Side-chain swaps in a nanobody against a Bacillus C1q-like protein

The starting design was a 117-residue nanobody with no reliably modelled position on its target, a C1q-like domain-containing protein from the Bacillus cereus group. All structures and effects on binding were computed rather than measured. Numbering is sequential along each chain, not by an antibody scheme.

Target: MNFRAEKNVAQSFTSPADIQVSYGSIIFNNGGGYSPVTNTFTAPINGIYLFSASIGFNPTLGTISTLRITIRKNLVSVASQTGTITTGGTPQLEITTIIDLLAGQTIDIQFSAAENGTLTVGSSNFFSGALLP

Starting nanobody: QVQLVESGGGLVQAGGSLRLSCAASGISISIVDLAWYRQDPGKQRALVARITKGGSAYYDDSVKGRFTISRDNAKNTVHLQMNSLKPEDTAVYYCNAFDPTLFKHYWGQGTQVTVSS

Predicted structure:
Amino acid sequence: MNFRAEKNVAQSFTSPADIQVSYGSIIFNNGGGYSPVTNTFTAPINGIYLFSASIGFNPTLGTISTLRITIRKNLVSVASQTGTITTGGTPQLEITTIIDLLAGQTIDIQFSAAENGTLTVGSSNFFSGALLP
Amino acid sequence: QVQLVESGGGLVQAGGSLRLSCAASGISISIVDLAWYRQDPGKQRALVARITKGGSAYYDDSVKGRFTISRDNAKNTVHLQMNSLKPEDTAVYYCNAFDPTLFKHYWGQGTQVTVSS
Repeated sequence: MNFRAEKNVAQSFTSPADIQVSYGSIIFNNGGGYSPVTNTFTAPINGIYLFSASIGFNPTLGTISTLRITIRKNLVSVASQTGTITTGGTPQLEITTIIDLLAGQTIDIQFSAAENGTLTVGSSNFFSGALLP
Repeated sequence: QVQLVESGGGLVQAGGSLRLSCAASGISISIVDLAWYRQDPGKQRALVARITKGGSAYYDDSVKGRFTISRDNAKNTVHLQMNSLKPEDTAVYYCNAFDPTLFKHYWGQGTQVTVSS
């Protein structure tokens, strides 16, 4: 059970908000747990899963913003990272965690930023996960 | 209770200058990012200028070279010097503080800037 999805559609962001991040390009989806329609991983079986996600952001004004990326389990935050991106230096914010899931429980990625802007696209913007042994 | 109070708005002829001021209370501005936003009728607020707690300033392209944001941590104030004003600069201007620890914005009540041709 493992997947990787990459961001293929830019998302507009207006502060303040929390939005779900879309990852529409399926690279692999072994076990079929990830849906690019809902942007959500649904655990096919009980287990301990590793998740990693990355996002990039282009502020409407200037080259700097504070971002927050959140992993949600059943739409409730279970991990967050806050960081500052600069388009000339630190363009991405990433998060990784290990989560215990029952079959049918969901994982998705939520985003917020201090500035208005656009979530960017490309292979550096991903959502991936794997069932651990 | 955090409060931000803007002043310095008004009517000015094109090519003129205004200096907006924002006094903060209930929070030390030394720990926040500060900004000025504008709002046109029926639209969302748009960022005009931002100054980080470290002093780095960022500007919308439409105001670069004409507007200057500054902070005075000792007086707990932020300013926007608006030079070479144009009729399209007409809007309500809002002072903003962003606390990156709480991930929270604070807003003033706004001050009207009107630039006549």

(1) R50F/Y58I/F98L/F103Y changed two CDR2 and two CDR3 residues, none with defined contacts. The variant was predicted to weaken binding and was dropped. It too lacked a settled pose, so contacts offered no explanation.

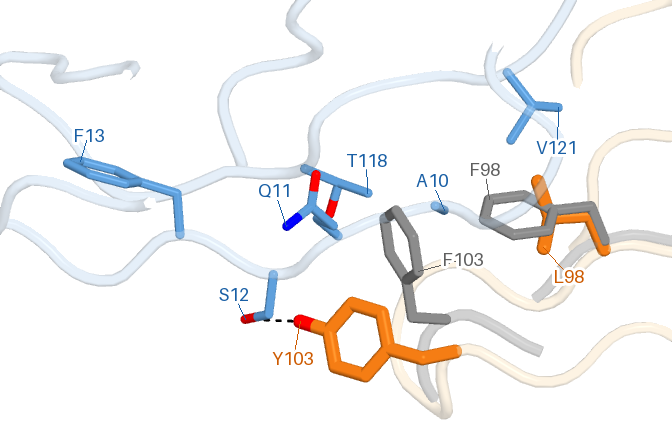
F103Y and F98L near target Q11, S12 and F13, with the old binder overlaid on the new pose (old side chains gray, new orange, target residues blue). Only one of the repeated predictions is pictured each time, with dashes for its possible hydrogen bonds; the text goes by what most predictions agree on, which may be fewer bonds.

(2) R50N/Y58V/F103D put smaller side chains at three of those unplaced positions. Predicted binding weakened, again without a dependable pose to interpret, and the starting design was retained.

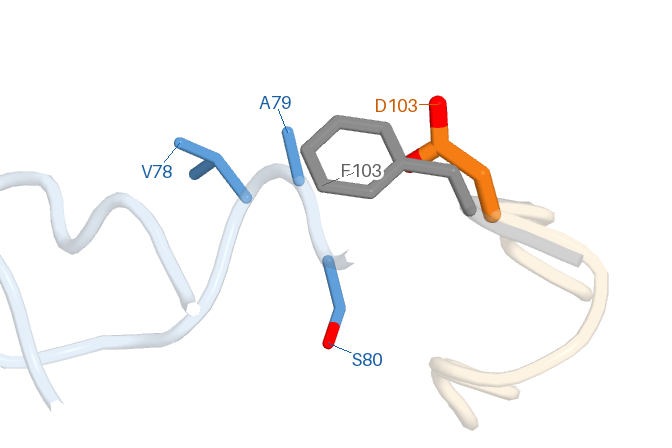
F103D near target V78, A79 and S80, with the old binder overlaid on the new pose.

(3) T52I/Y58L in CDR2 and F98L/H105W in CDR3 also replaced residues without assignable contacts. Together they were predicted to strengthen binding greatly, giving the best design so far. A defined pose emerged: I52 packed against target I64 and T86, L58 against L61 and I64, and W105 against P16 and A114, while L98 grazed T66 and A114. Nonpolar side chains covering hydrophobic target loops probably anchored it, although no swap could be credited alone.

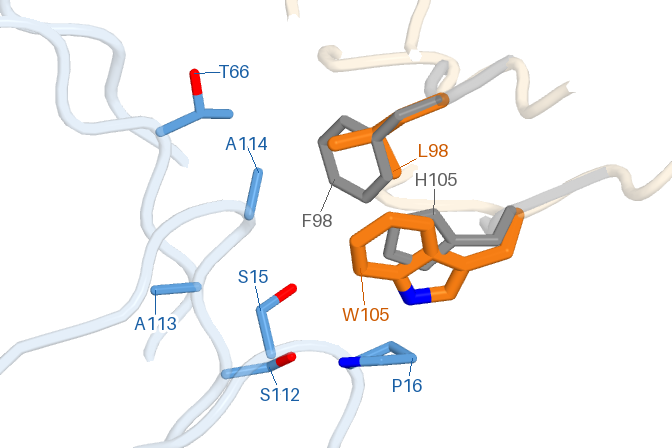
H105W and F98L near target P16, T66 and A114, with the old binder overlaid on the new pose.

(4) I31S/I52T/L58Y/W105H changed a CDR1 residue with no stable contact and restored three starting residues at the positions covering target I64, T86, L61, P16 and A114. Binding was predicted to weaken sharply, and the variant was discarded. The pose became uncertain despite retaining L98, suggesting that the other three nonpolar residues mattered as a group.

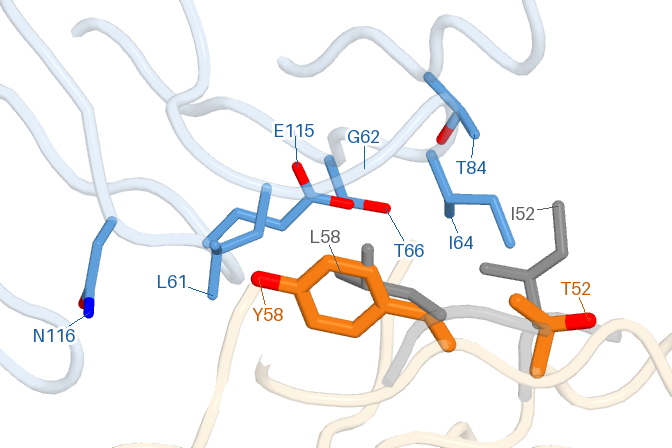
L58Y and I52T near target L61, I64 and E115.

(5) A57M/L98H/F103D altered A57, which skimmed target I64; L98, which grazed T66 and A114; and F103, which lay across T66, L67, R68, T82, S112 and A113. A large predicted weakening ruled the variant out. No clear pose remained. Aspartate might in principle pair with target R68, but probably could not replace a ring covering so much strand surface.

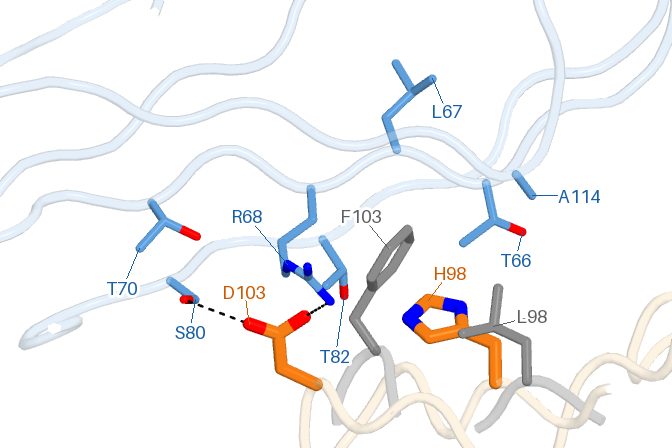
F103D and L98H near target T66, R68 and T82.

(6) L58I/Y59W/L98V/L102F replaced L58, which rested on target L61 and I64, and three marginal contacts: Y59 with L61, L98 with T66 and A114, and L102 with R68. This set was predicted to weaken binding substantially and was not kept. The pose was lost although all four side chains remained hydrophobic, hinting that shape mattered too.

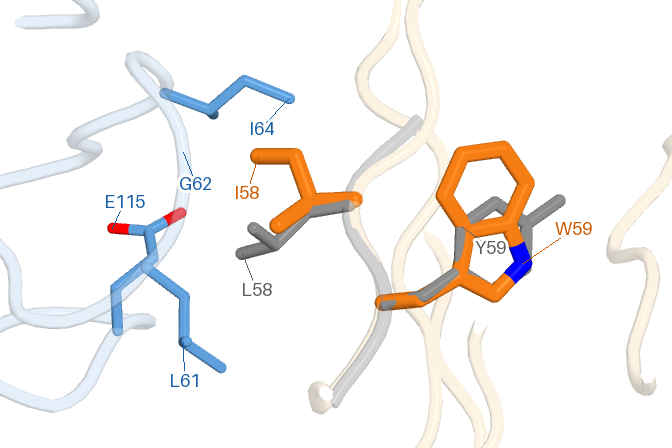
L58I and Y59W near target L61, I64 and E115, overlaid on the earlier design's pose.

(7) I29V/D33S in CDR1 and A57T/Y59L in CDR2 changed peripheral residues. I29 had no stable contact, and the others only brushed target T66, I64 and L61, respectively. The variant was predicted to strengthen binding and became the best design so far. Of the new residues, only L59 kept even a light contact, with target L61. However, binder R50 gained a hydrogen bond to the backbone of target A114, and L98 packed against that alanine, so the benefit may have been indirect.

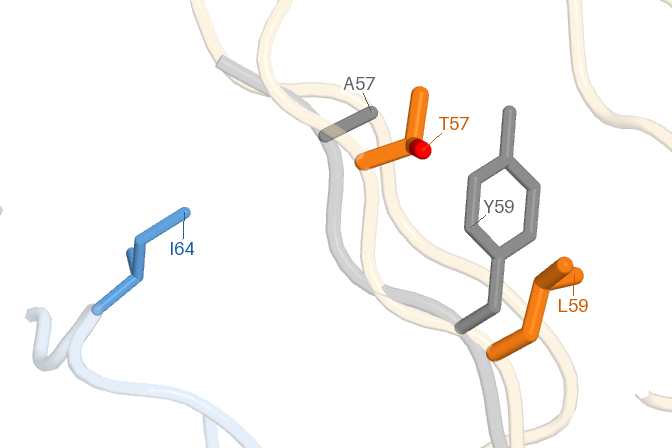
Y59L and A57T near target I64.

(8) L58F/L98H/F103W introduced new rings where L58 met target L61, I64 and E115, L98 met T66 and A114, and F103 covered the strand patch around R68. Predicted binding weakened markedly, and the swaps were set aside. With no trustworthy pose, crowding at 58, polarity at 98 and bulk at 103 all remained possible causes.

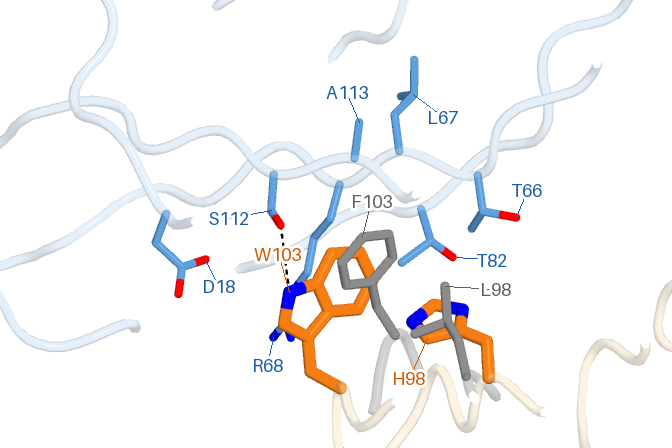
F103W and L98H near target T66, R68 and S112.

(9) S56N/L59Y/F103W changed two CDR2 residues lightly touching target I64 and L61, respectively, along with the phenylalanine on the strands. The combination was predicted to strengthen binding greatly and was carried forward. N56 packed against target I64, while Y59 still only brushed L61. W103 covered target T66, L67, R68, S112 and A113 and hydrogen-bonded to S112, though packing on T82 was lost, as was that of binder L98 on A114. Tryptophan's broad ring and NH donor plausibly suited this partly polar surface. Its presence here pointed to L58F or L98H as the difficulty in variant 8.

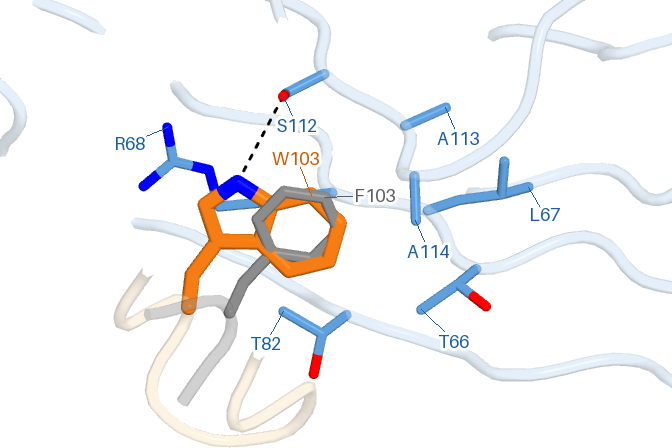
F103W near target T66, R68, S112 and A113.

(10) N56L/T57K/L58F/W105G replaced N56 and T57, in firm and faint contact with target I64, L58 on L61, and W105 on P16 and A114. The prediction was for much weaker binding, so variant 9 stayed the best design so far. The pose was no longer defined. Glycine, lacking a side chain, probably left target P16 less covered, though the CDR2 swaps may have contributed.

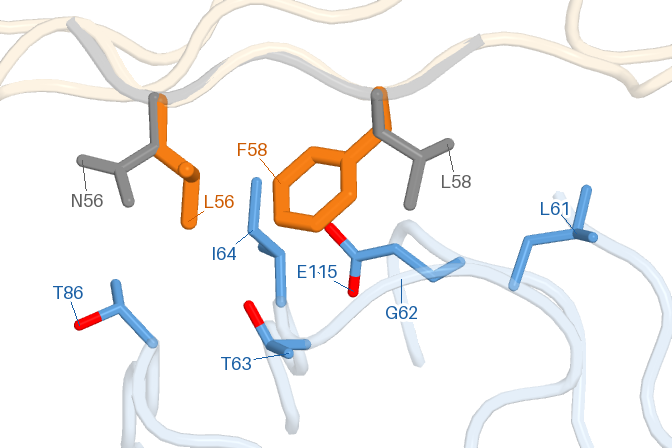
L58F and N56L near target L61 and I64, overlaid on the earlier design's pose.

(11) R50S/L58R/P100A altered three contacts. R50 packed on target A114, hydrogen-bonded to its backbone and formed a salt bridge with E115; L58 rested on L61; and the P100 backbone hydrogen-bonded to T82. The swaps were predicted to weaken binding severely and were abandoned. No reliable pose survived, perhaps because serine could not supply the salt bridge and arginine put charge beside a hydrophobic residue.

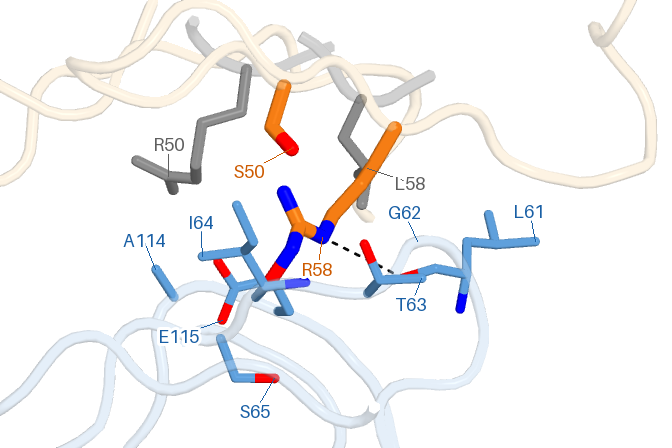
L58R and R50S near target L61, A114 and E115.

(12) L58Y/P100Y/W103Y placed tyrosines at the contacts with target L61, T82 and the patch around S112. This variant was rejected, with far weaker predicted binding. Its placement was uncertain. Losing proline may have loosened CDR3, and tyrosine at 103 would offer a smaller ring with a differently placed donor.

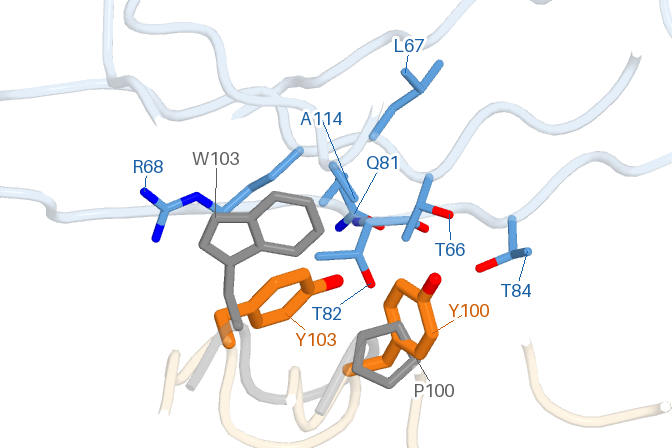
W103Y and P100Y near target R68, T82 and T84, overlaid on the earlier design's pose.

(13) R50W/I52L/T57A/L58S reworked CDR2, where R50 engaged target A114 and E115, I52 and, lightly, T57 met I64, and L58 met L61. Binding was again predicted to weaken greatly, and nothing was kept. The pose was unresolved, plausibly because tryptophan lacked the charge to pair with target E115 and serine offered L61 little cover.

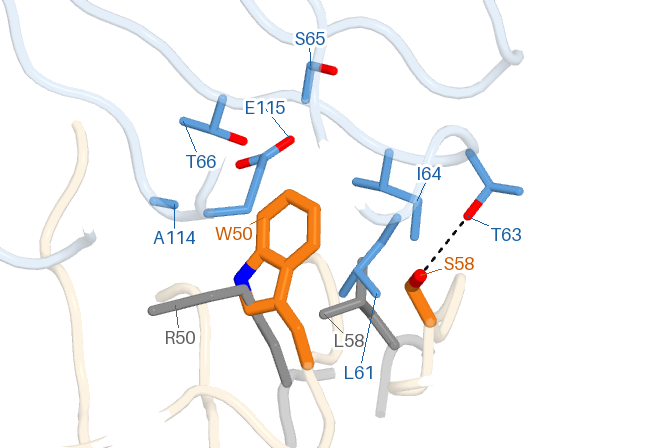
R50W and L58S near target L61, A114 and E115.

(14) I52L/L58Q/L98E changed the residues packed on target I64 and L61 and the leucine grazing T66 and A114. A steep predicted weakening left variant 9 in place. There was no dependable pose. Polar groups at 58 and 98 may have been costly to bury, and the subtler I52L could not be judged separately.

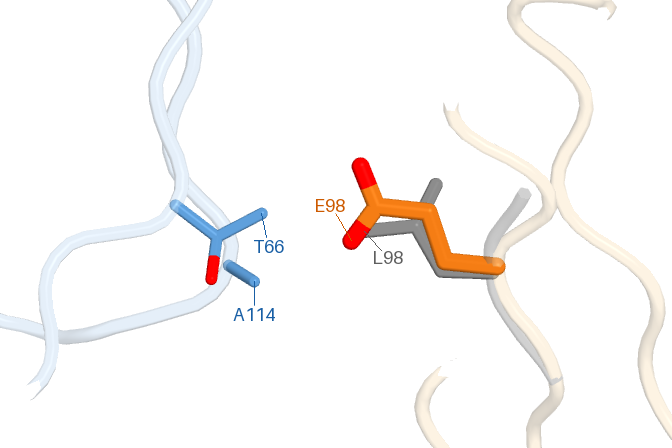
L98E near target T66 and A114, overlaid on the earlier design's pose.

(15) R50L/N56F/L58F/W105I put nonpolar replacements at the contacts with target A114 and E115, I64, L61, and P16. They were predicted to weaken binding considerably and were not adopted. The pose again became uncertain, suggesting that hydrophobicity could not substitute for arginine's polar bonds or tryptophan's broad face.

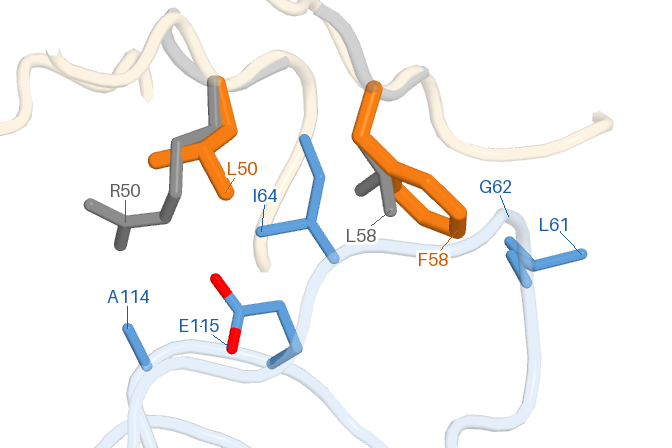
L58F and R50L near target L61, A114 and E115, overlaid on the earlier design's pose.

Variant 9 was the best overall, with a confidently modelled interface and much stronger predicted binding than the start. It carried I29V/D33S/T52I/S56N/A57T/Y58L/F98L/F103W/H105W.

Final nanobody: QVQLVESGGGLVQAGGSLRLSCAASGISVSIVSLAWYRQDPGKQRALVARIIKGGNTLYDDSVKGRFTISRDNAKNTVHLQMNSLKPEDTAVYYCNALDPTLWKWYWGQGTQVTVSS

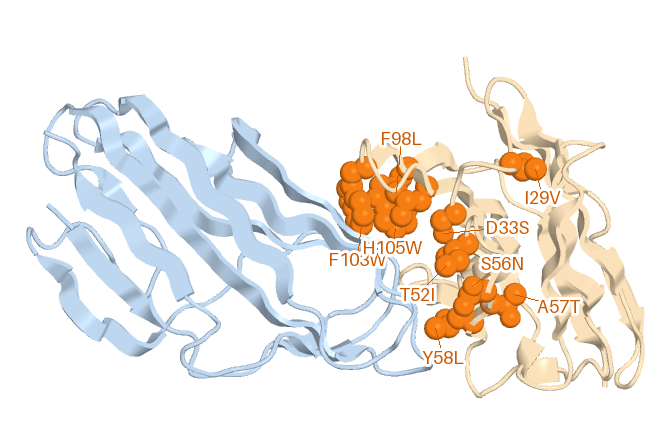
The final complex, with the target pale blue, the binder pale orange and side chains differing from the start as orange spheres.

The predictions favored covering the target's hydrophobic loop residues with well-fitted side chains: I52 and N56 on target I64, L58 on target L61, and W105 on target P16 and A114. On the strands around target R68 and S112, they favored a large aromatic residue able to hydrogen-bond, W103. Binder R50 supplied positive charge for target E115 and a bond to the A114 backbone, while the P100 backbone bonded to target T82. The framework also took part: Y37 hydrogen-bonded to target S15 and the A114 backbone, Y37 and W107 packed on target P16, and binder D61 lay against target L61.

Because swaps always came in groups, individual preferences remained inferences. The predictions argued against removing R50 or P100, shrinking the rings at 103 or 105, and putting polar or charged residues at 98. Every variant that replaced L58, whether with an aromatic, polar, charged or β-branched residue, was predicted to bind far more weakly.